# Side-chain swaps in a minibinder for HPr

The target is the phosphocarrier protein HPr from Coriobacteriia.

Target sequence: MVSKQTTIINATGLHARPASVFVSEAKKFESNVTIKNVDKDSAPVNAKSIMMILAAGLGTGTKIEIACDGADEQAALDALIALVDSGFGE

Starting binder sequence: SDEEVERRLKKLLSIIMKHLARNKPLAEAVKKNPEVAKKFAETIDEILMKFLPLIERDPEKADKFLDEVENNPDMTPEEILALVEKYLQ

A model of the two together, with the target as the first chain:
């Protein structure tokens, strides 16, 4: 298992379109992927579920932790961190 | 706008939860059986993932889809999924 923290920088956060983009990217990998709100110390949620991502309410400025566990865990983590850090084209 | 997309997503999820609450046998099965709960959650996720491009392509059509689901409270999750796929055609 590998994990890394980052901060959400795009104006809308991980809502609607960014959430869909994130979930679609996460689904490309075999690894289990979780995301949690570090600021609230919330329980990790399944990052391949758009319902769980939207319910987590991950807004702009939120510190998150992405954790990946599986055969492609490092590739998944690198891709998803890069996606968040890009700001989803916003 | 992203706020208009989020509003439509929240409305669809609210409608689906109301349908679940009306369907007592399914609601009880989801509550008691982890495999049924998992399948239900996966179907809902698929519906939402398909509804997003519908909103982006044609918000008016997305609103018609919402009305059709809301006006047919006996639709199963699988029927709602088939309906959103039809609207995407």
């Amino acid at each position: 298992m590998v994990s890394k923290q980052t901060t959400i920088i795009n104006a809308t956060g991980l809502h609607a379109r960014p959430a869909s983009v994130f979930v679609s990217e996460a689904k490309k990998f075999e690894s289990n992927v979780t995301i949690k709100n570090v600021d609230k110390d919330s329980a990790p949620v399944n990052a391949k579920s758009i319902m769980m991502i939207l319910a987590a309410g991950l807004g702009t400025g939120t510190k998150i932790e992405i954790a990946c566990d599986g055969a492609d865990e490092q590739a998944a983590l690198d891709a998803l961190i890069a996606l968040v850090d890009s700001g989803f084209g916003e | 706008s992203d706020e208009e997309v989020e509003r439509r997503l929240k409305k669809l999820l609210s409608i689906i939860m109301k349908h679940l609450a009306r369907n007592k046998p399914l609601a009880e099965a989801v509550k008691k059986n982890p495999e049924v709960a998992k399948k239900f959650a996966e179907t809902i996720d698929e519906i939402l993932m398909k509804f997003l491009p519908l909103i982006e392509r044609d918000p008016e059509k997305a609103d018609k889809f919402l009305d059709e689901v809301e006006n047919n409270p006996d639709m199963t999750p699988e029927e709602i999924l088939a309906l959103v796929e039809k609207y995407l055609q």

All structures and binding effects here are computed rather than measured, so they may be mistaken.

## Isoleucine in place of Leu13, arginine in place of Leu52 and Glu56

Q: How do these three swaps compare with the starting binder, our first incumbent?

A: Predicted affinity decreases sharply, and the variant has no reliable pose. In the incumbent, Leu52 rests against the target's Ala16 and Ser20, while Glu56 forms a salt bridge with its Arg17. Adding positive charges beside that arginine plausibly turns attraction into repulsion, though no swap is tested alone here.

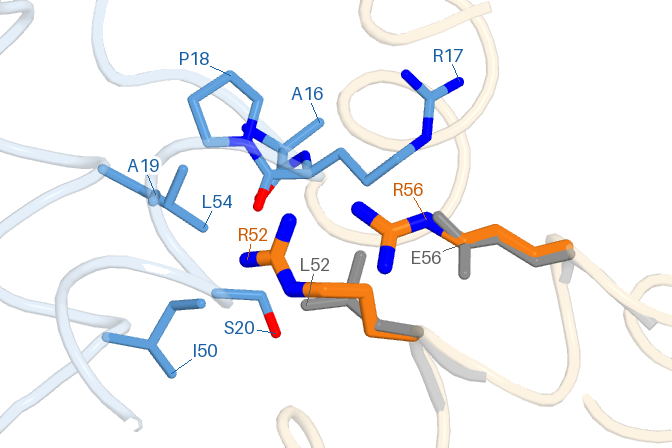
Arginine in place of Leu52 and Glu56, overlaid on the incumbent's pose, with old side chains gray, new ones orange and target residues, including Ala16, Arg17 and Ser20, blue. In every panel, a dashed line is a polar contact in that particular model; the text counts only contacts that most of the models share.

## Histidine in place of Glu6

Q: What happens when the binder's first helix trades an acid for a ring?

A: The ranking is essentially unchanged, so the incumbent stays. Glu6 lies against the target's His15, whereas the histidine only grazes its Leu54. Binder Leu13 gains contact with target Met51, perhaps offsetting the loss.

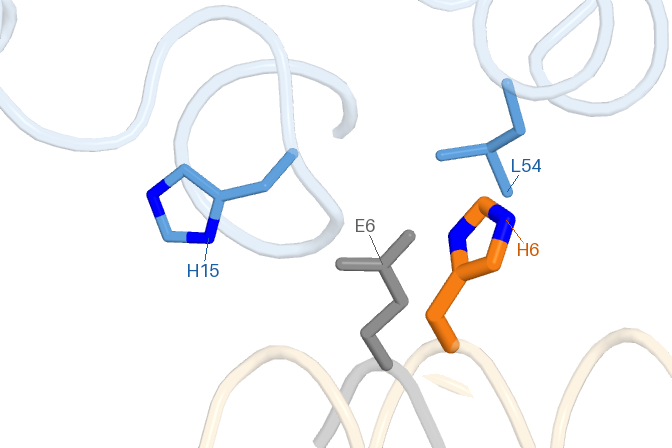
Histidine in place of Glu6, with target His15 and Leu54.

## Glutamate in place of Asp45

Q: Does the length of this acid on the binder's third helix matter?

A: The modelled interaction gets weaker, and the pose becomes uncertain. Asp45 hydrogen-bonds to the target's Ser49 and the backbone of its Met51. Glutamate keeps the charge but adds a carbon, which may push the carboxylate out of position for those bonds.

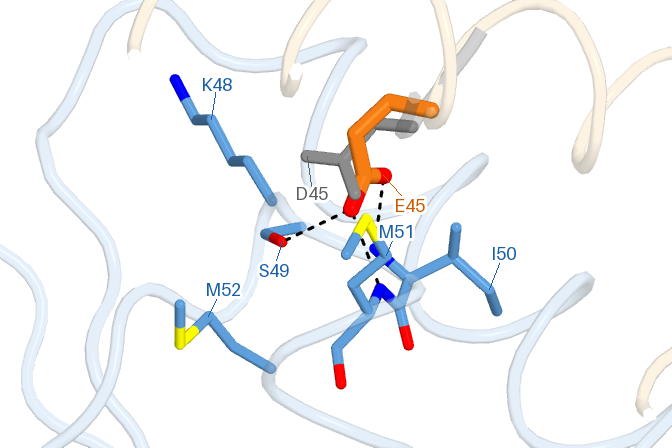
Glutamate in place of Asp45, with target Ser49, Ile50 and Met51.

## Histidine in place of Glu6, Ala41 and Asp45

Q: How does the binder fare with three new histidines?

A: It ranks lower and cannot be placed on the target with confidence. Histidine at position 6 is neutral alone, so suspicion falls on the other swaps. Losing Asp45's hydrogen bonds is a plausible cause, though extra bulk at position 41, near target Met51, could contribute.

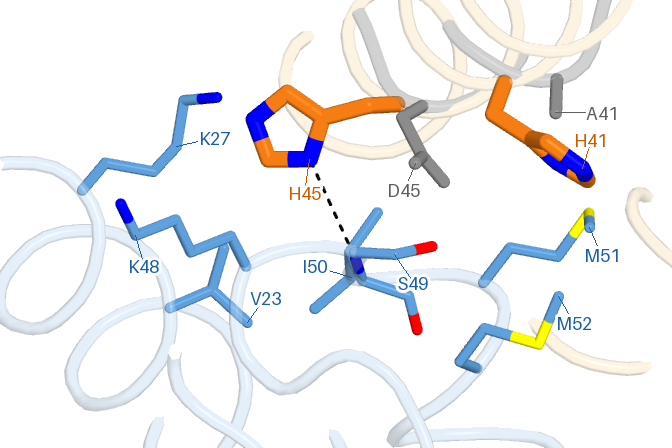
Histidine in place of Asp45 and Ala41, with target Ser49, Met51 and Met52.

## Arginine in place of Glu6, glutamine in place of Asp45, asparagine in place of Leu52

Q: What comes of replacing two acids and a leucine together?

A: There is a large decrease in predicted affinity, with no dependable pose. The original residues meet the target at His15, around Ser49, and at Ala16 and Ser20, respectively. With all three patches altered, the loss cannot be assigned to one.

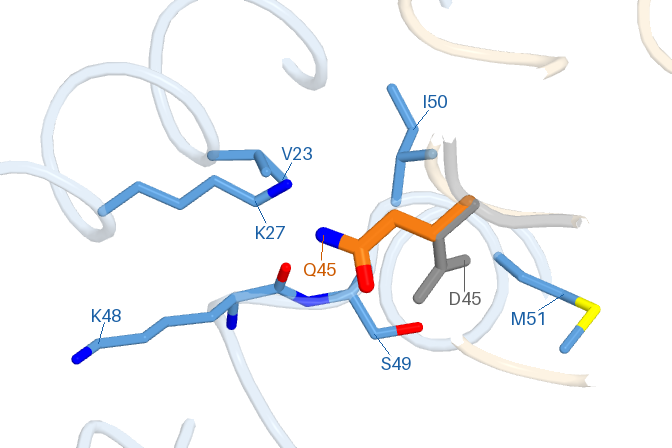
Glutamine in place of Asp45, overlaid on the incumbent's pose, with target Ser49, Ile50 and Met51.

## Asparagine in place of Glu6, isoleucine in place of Ala41, lysine in place of Leu52

Q: Where does this mix of polar, branched and charged side chains rank?

A: It ranks below the incumbent, and its placement is unresolved. Lysine brings a positive charge to where Leu52 meets the target's Ala16 and Ser20, close to its Arg17. That may be unfavorable, but the other swaps could share responsibility.

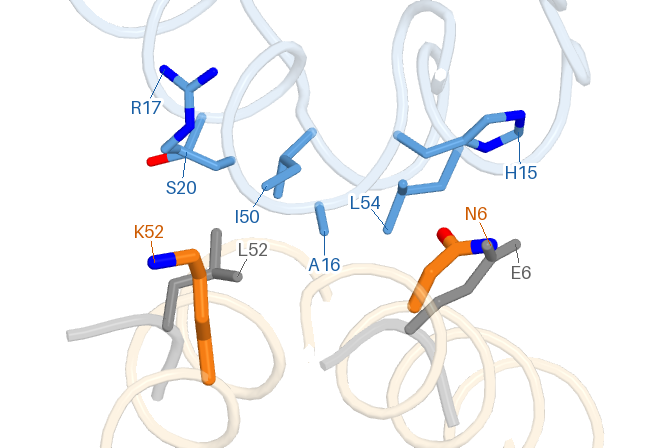
Asparagine in place of Glu6 and lysine in place of Leu52, with target His15, Ala16, Arg17 and Ser20.

## Aspartate in place of Val5, serine in place of Met49, threonine in place of Leu52

Q: What if three hydrophobic side chains become polar?

A: The modelled interaction gets much weaker, and no trustworthy pose emerges. In the incumbent, Val5 and Leu52 both touch target Ala16, while Met49 lies across the target's Ser20, Val23 and Ile50. Short polar replacements probably give up much of that nonpolar packing.

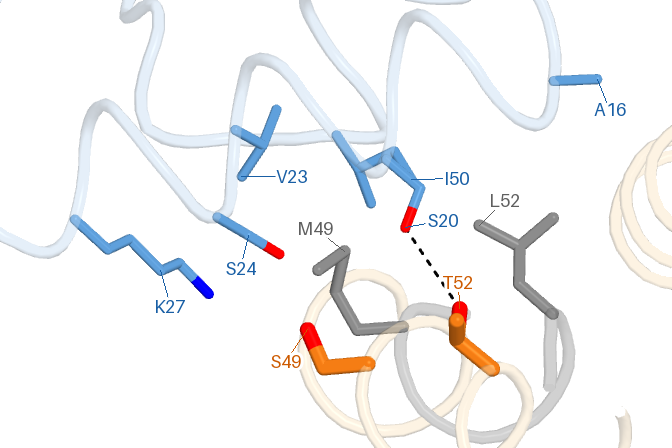
Serine in place of Met49 and threonine in place of Leu52, with target Ala16, Ser20, Val23 and Ile50.

## Aspartate in place of Glu56

Q: Does shortening this third-helix acid make a difference?

A: Predicted affinity holds about steady, and the swap is not kept. The salt bridge to target Arg17 dwindles to a glancing contact, suggesting that this bridge contributes little in the starting binder.

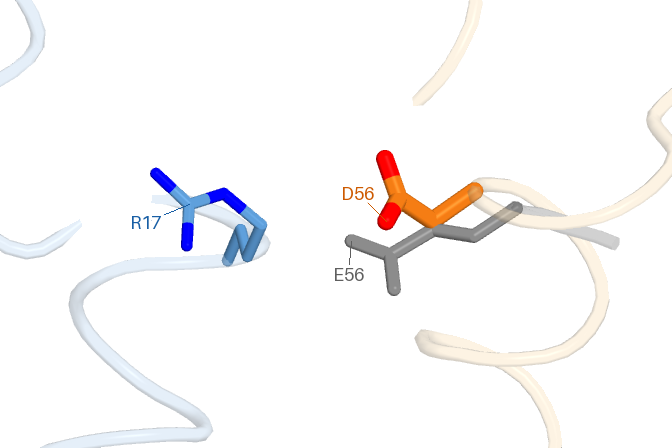
Aspartate in place of Glu56, with target Arg17.

## Histidine in place of Glu6, methionine in place of Leu9, aspartate in place of Glu56

Q: What happens when two earlier swaps join a new one on the first helix?

A: Predicted affinity increases greatly, and this variant becomes the incumbent with all three swaps. His6 sits against the target's His15 and hydrogen-bonds to the backbone of its Ala16. Met9 keeps leucine's contact with target Ala16 and also reaches Leu54, while Asp56 forms a salt bridge with target Arg17. Elsewhere, binder Leu13 gains packing against target Met51, and binder Asp2 loses its packing against target Thr12.

Methionine's longer, flexible chain may help the helix settle. It is never tested alone, however, so the gain belongs to the combination.

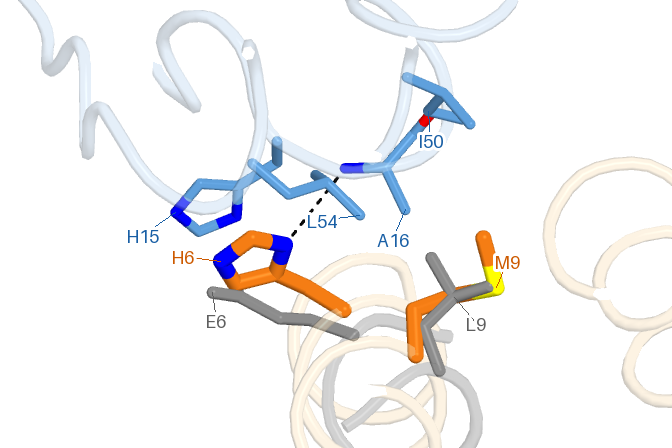
Histidine in place of Glu6 and methionine in place of Leu9, with target His15, Ala16, Ile50 and Leu54.

## Arginine in place of Leu52

Q: How does this third-helix swap fare on its own?

A: The variant ranks far lower than the new incumbent, where Leu52 only brushes the target's Ala16, Arg17 and Ser20. Arginine adds a hydrogen bond to that serine, and binder Met49 gains contact with target Val23. These gains do not explain the drop; the cost may come from holding a long, positive side chain near target Arg17.

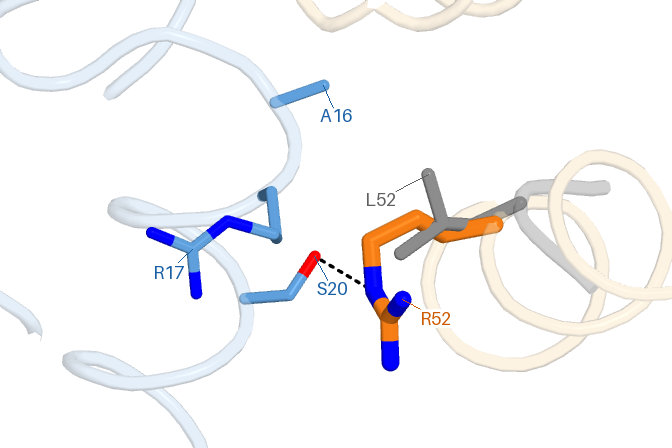
Arginine in place of Leu52, with target Ala16, Arg17 and Ser20.

## Asparagine in place of His6

Q: What does an amide do in the histidine's spot?

A: Predicted affinity decreases. Asparagine keeps both the contact with target His15 and the hydrogen bond to the target's Ala16 backbone, and binder Asp2 and Leu52 even gain packing. The contacts offer no clear explanation, although histidine's ring may fill the site better.

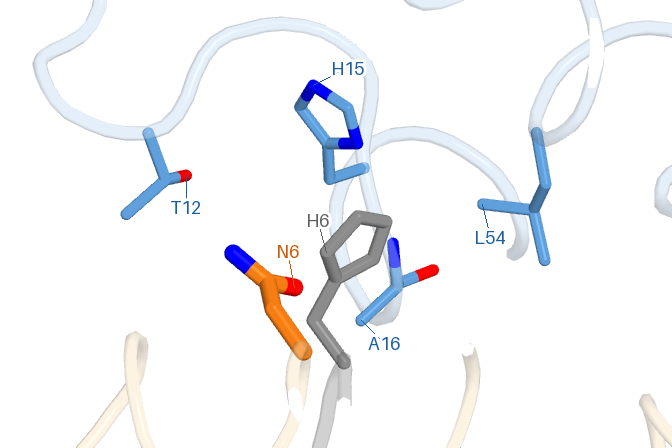
Asparagine in place of His6, with target Thr12, His15, Ala16 and Leu54.

## Phenylalanine in place of Leu52

Q: How does position 52 respond to a larger hydrophobic side chain?

A: The modelled interaction becomes far weaker. The ring presses against the target's Arg17 and Ser20, and binder Val5 gains contact with target Ala16, but binder His6 loses its hydrogen bond to that alanine's backbone. Bulk on the third helix may therefore shift how the first one sits.

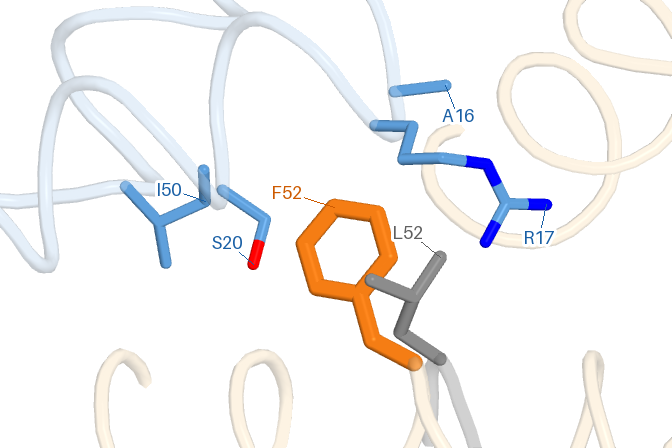
Phenylalanine in place of Leu52, with target Ala16, Arg17, Ser20 and Ile50.

## Alanine in place of Asp45

Q: What if this acid is trimmed to a methyl group?

A: Predicted affinity decreases steeply. In the incumbent, Asp45 hydrogen-bonds to the target's Ser49 and the backbone of its Ile50 and Met51. Alanine makes none of these bonds and hardly reaches the surface. Aspartate probably suits the spot because a target helix begins here, presenting backbone NH groups that welcome a carboxylate.

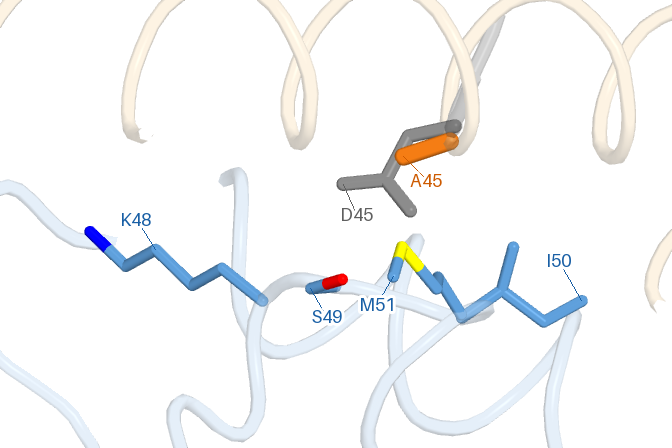
Alanine in place of Asp45, with target Ser49, Ile50 and Met51.

## Valine in place of Leu13, methionine in place of Ala41, serine in place of Leu48

Q: What follows when two leucines shrink and an alanine grows?

A: The variant ranks much lower. Val13 and Met41 both contact target Met51, but Ser48 loses most of leucine's packing against the target's Ile50 and Met51. Binder His6 also loses its hydrogen bond to target Ala16, and binder Met9 its packing there. A gap at position 48 is a plausible cause, though not an isolated one.

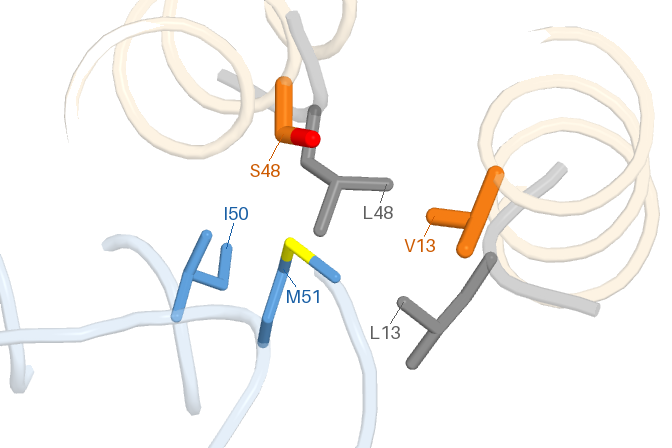
Serine in place of Leu48 and valine in place of Leu13, with target Ile50 and Met51.

## Glutamine in place of Ala41

Q: How does a longer polar side chain fare at this third-helix position?

A: The modelled interaction gets stronger, making this variant the incumbent. Alanine only skims target Met51, while glutamine hydrogen-bonds to the target's Asn46 and lies against its Ser49 and Met52. It seems to have the length to cross the gap and a tip suited to the polar loop beyond.

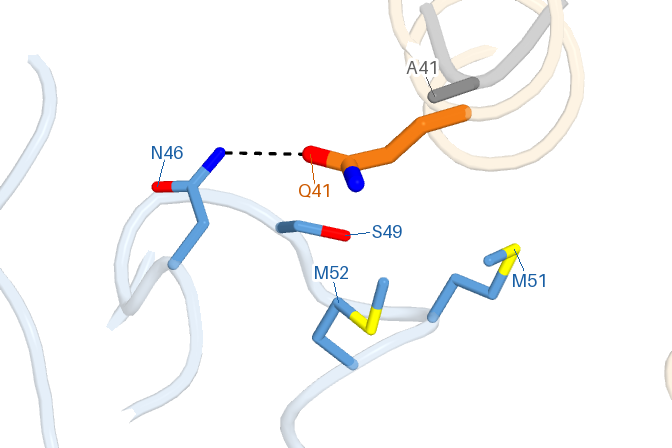
Glutamine in place of Ala41, with target Asn46, Ser49, Met51 and Met52.

## Isoleucine in place of Asp2, arginine in place of Glu3, serine in place of Asp45

Q: What is the effect of replacing three acids at once?

A: Predicted affinity decreases substantially, leaving no convincing pose. The swaps remove Asp2's salt bridge with target Arg17 and Asp45's carboxylate, while Glu3 has only a faint contact with target His15 to lose. Given the alanine result, the change at position 45 could be enough, but the others may add to it.

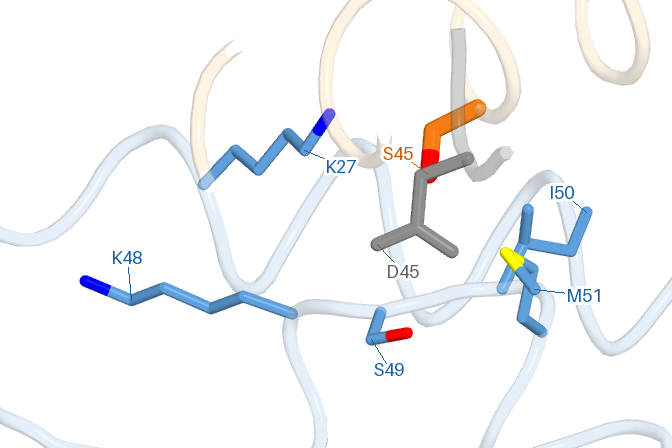
Serine in place of Asp45, with target Ser49, Ile50 and Met51.

## Phenylalanine in place of Leu48

Q: What does an aromatic ring do at this point on the third helix?

A: A much weaker modelled interaction results. Phenylalanine keeps leucine's contacts with the target's Ile50 and Met51 and adds its Leu54, and binder Leu13 and Leu52 gain contacts too. Yet the hydrogen bond from binder His6 to target Ala16 disappears, hinting that the ring changes how the binder is seated.

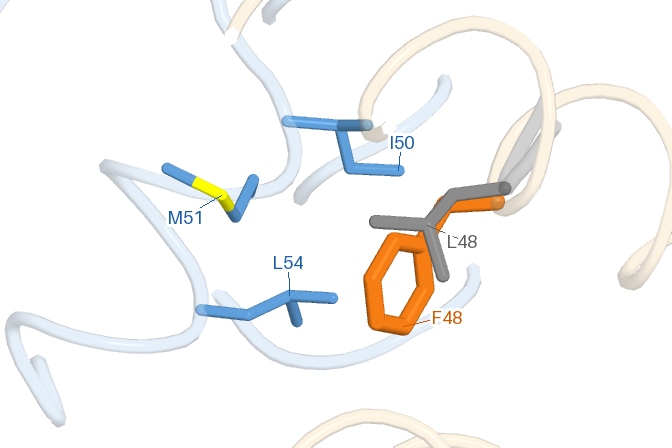
Phenylalanine in place of Leu48, with target Ile50, Met51 and Leu54.

## Proline in place of Leu13

Q: How does the binder rank with proline in its first helix?

A: It ranks lower, so the incumbent stays. Leu13's packing against target Met51 is lost, and proline makes no lasting contact of its own. Binder Gln41 switches its hydrogen bond from target Asn46 to Ser49. Proline also lacks a backbone NH and may distort the helix.

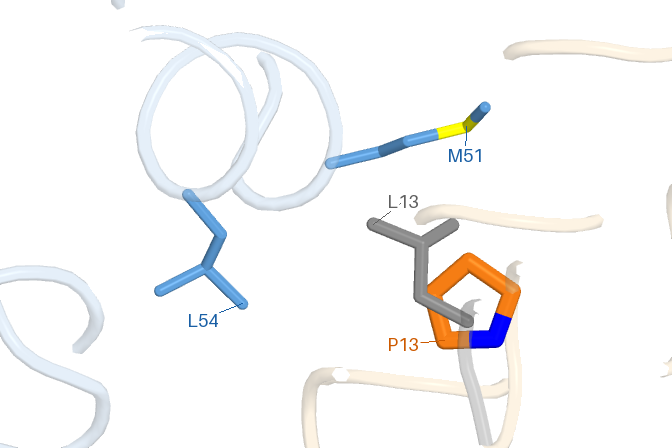
Proline in place of Leu13, with target Met51 and Leu54.

## What HPr wants from a binder

The best design carries histidine in place of Glu6, methionine in place of Leu9, glutamine in place of Ala41 and aspartate in place of Glu56. It ranks far higher than the start, and its interface is confidently predicted.

Final binder sequence: SDEEVHRRMKKLLSIIMKHLARNKPLAEAVKKNPEVAKKFQETIDEILMKFLPLIDRDPEKADKFLDEVENNPDMTPEEILALVEKYLQ

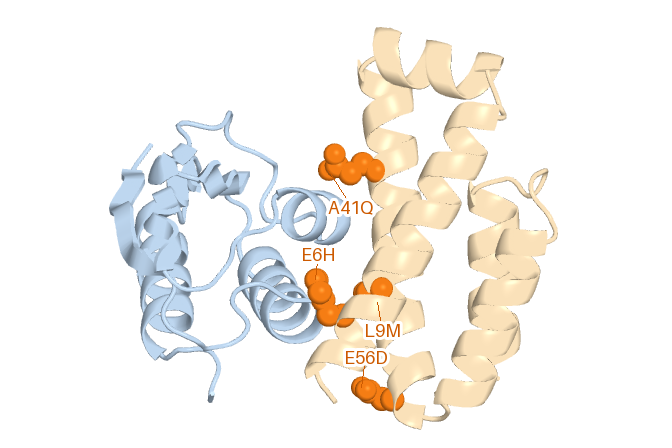
The final complex, with the target pale blue, the binder pale orange and side chains that differ from the start as orange spheres.

On the binder's third helix, the predictions favor aspartate at 45, bonding to the target's Ser49 and the backbone of its Ile50 and Met51. They also favor leucine at 48 against those two hydrophobic side chains, glutamine at 41 reaching target Asn46, and leucine at 52. Binder Ile44 and Met49 add packing, though neither is tested alone.

On the first helix, the favored combination is histidine at 6 against the target's His15 and Ala16, methionine at 9 spanning its Ala16 and Leu54, and leucine at 13 on its Met51. Acids at binder positions 2 and 56 pair with target Arg17, although their separate value is uncertain.

The predictions argue against lengthening or removing Asp45, putting phenylalanine at 48 or 52, adding positive charge at 52, or placing proline at 13. Several variants gain contacts and still rank lower, so the favored side chains appear to be those that fit their space while preserving the hydrogen bonds to the target's backbone.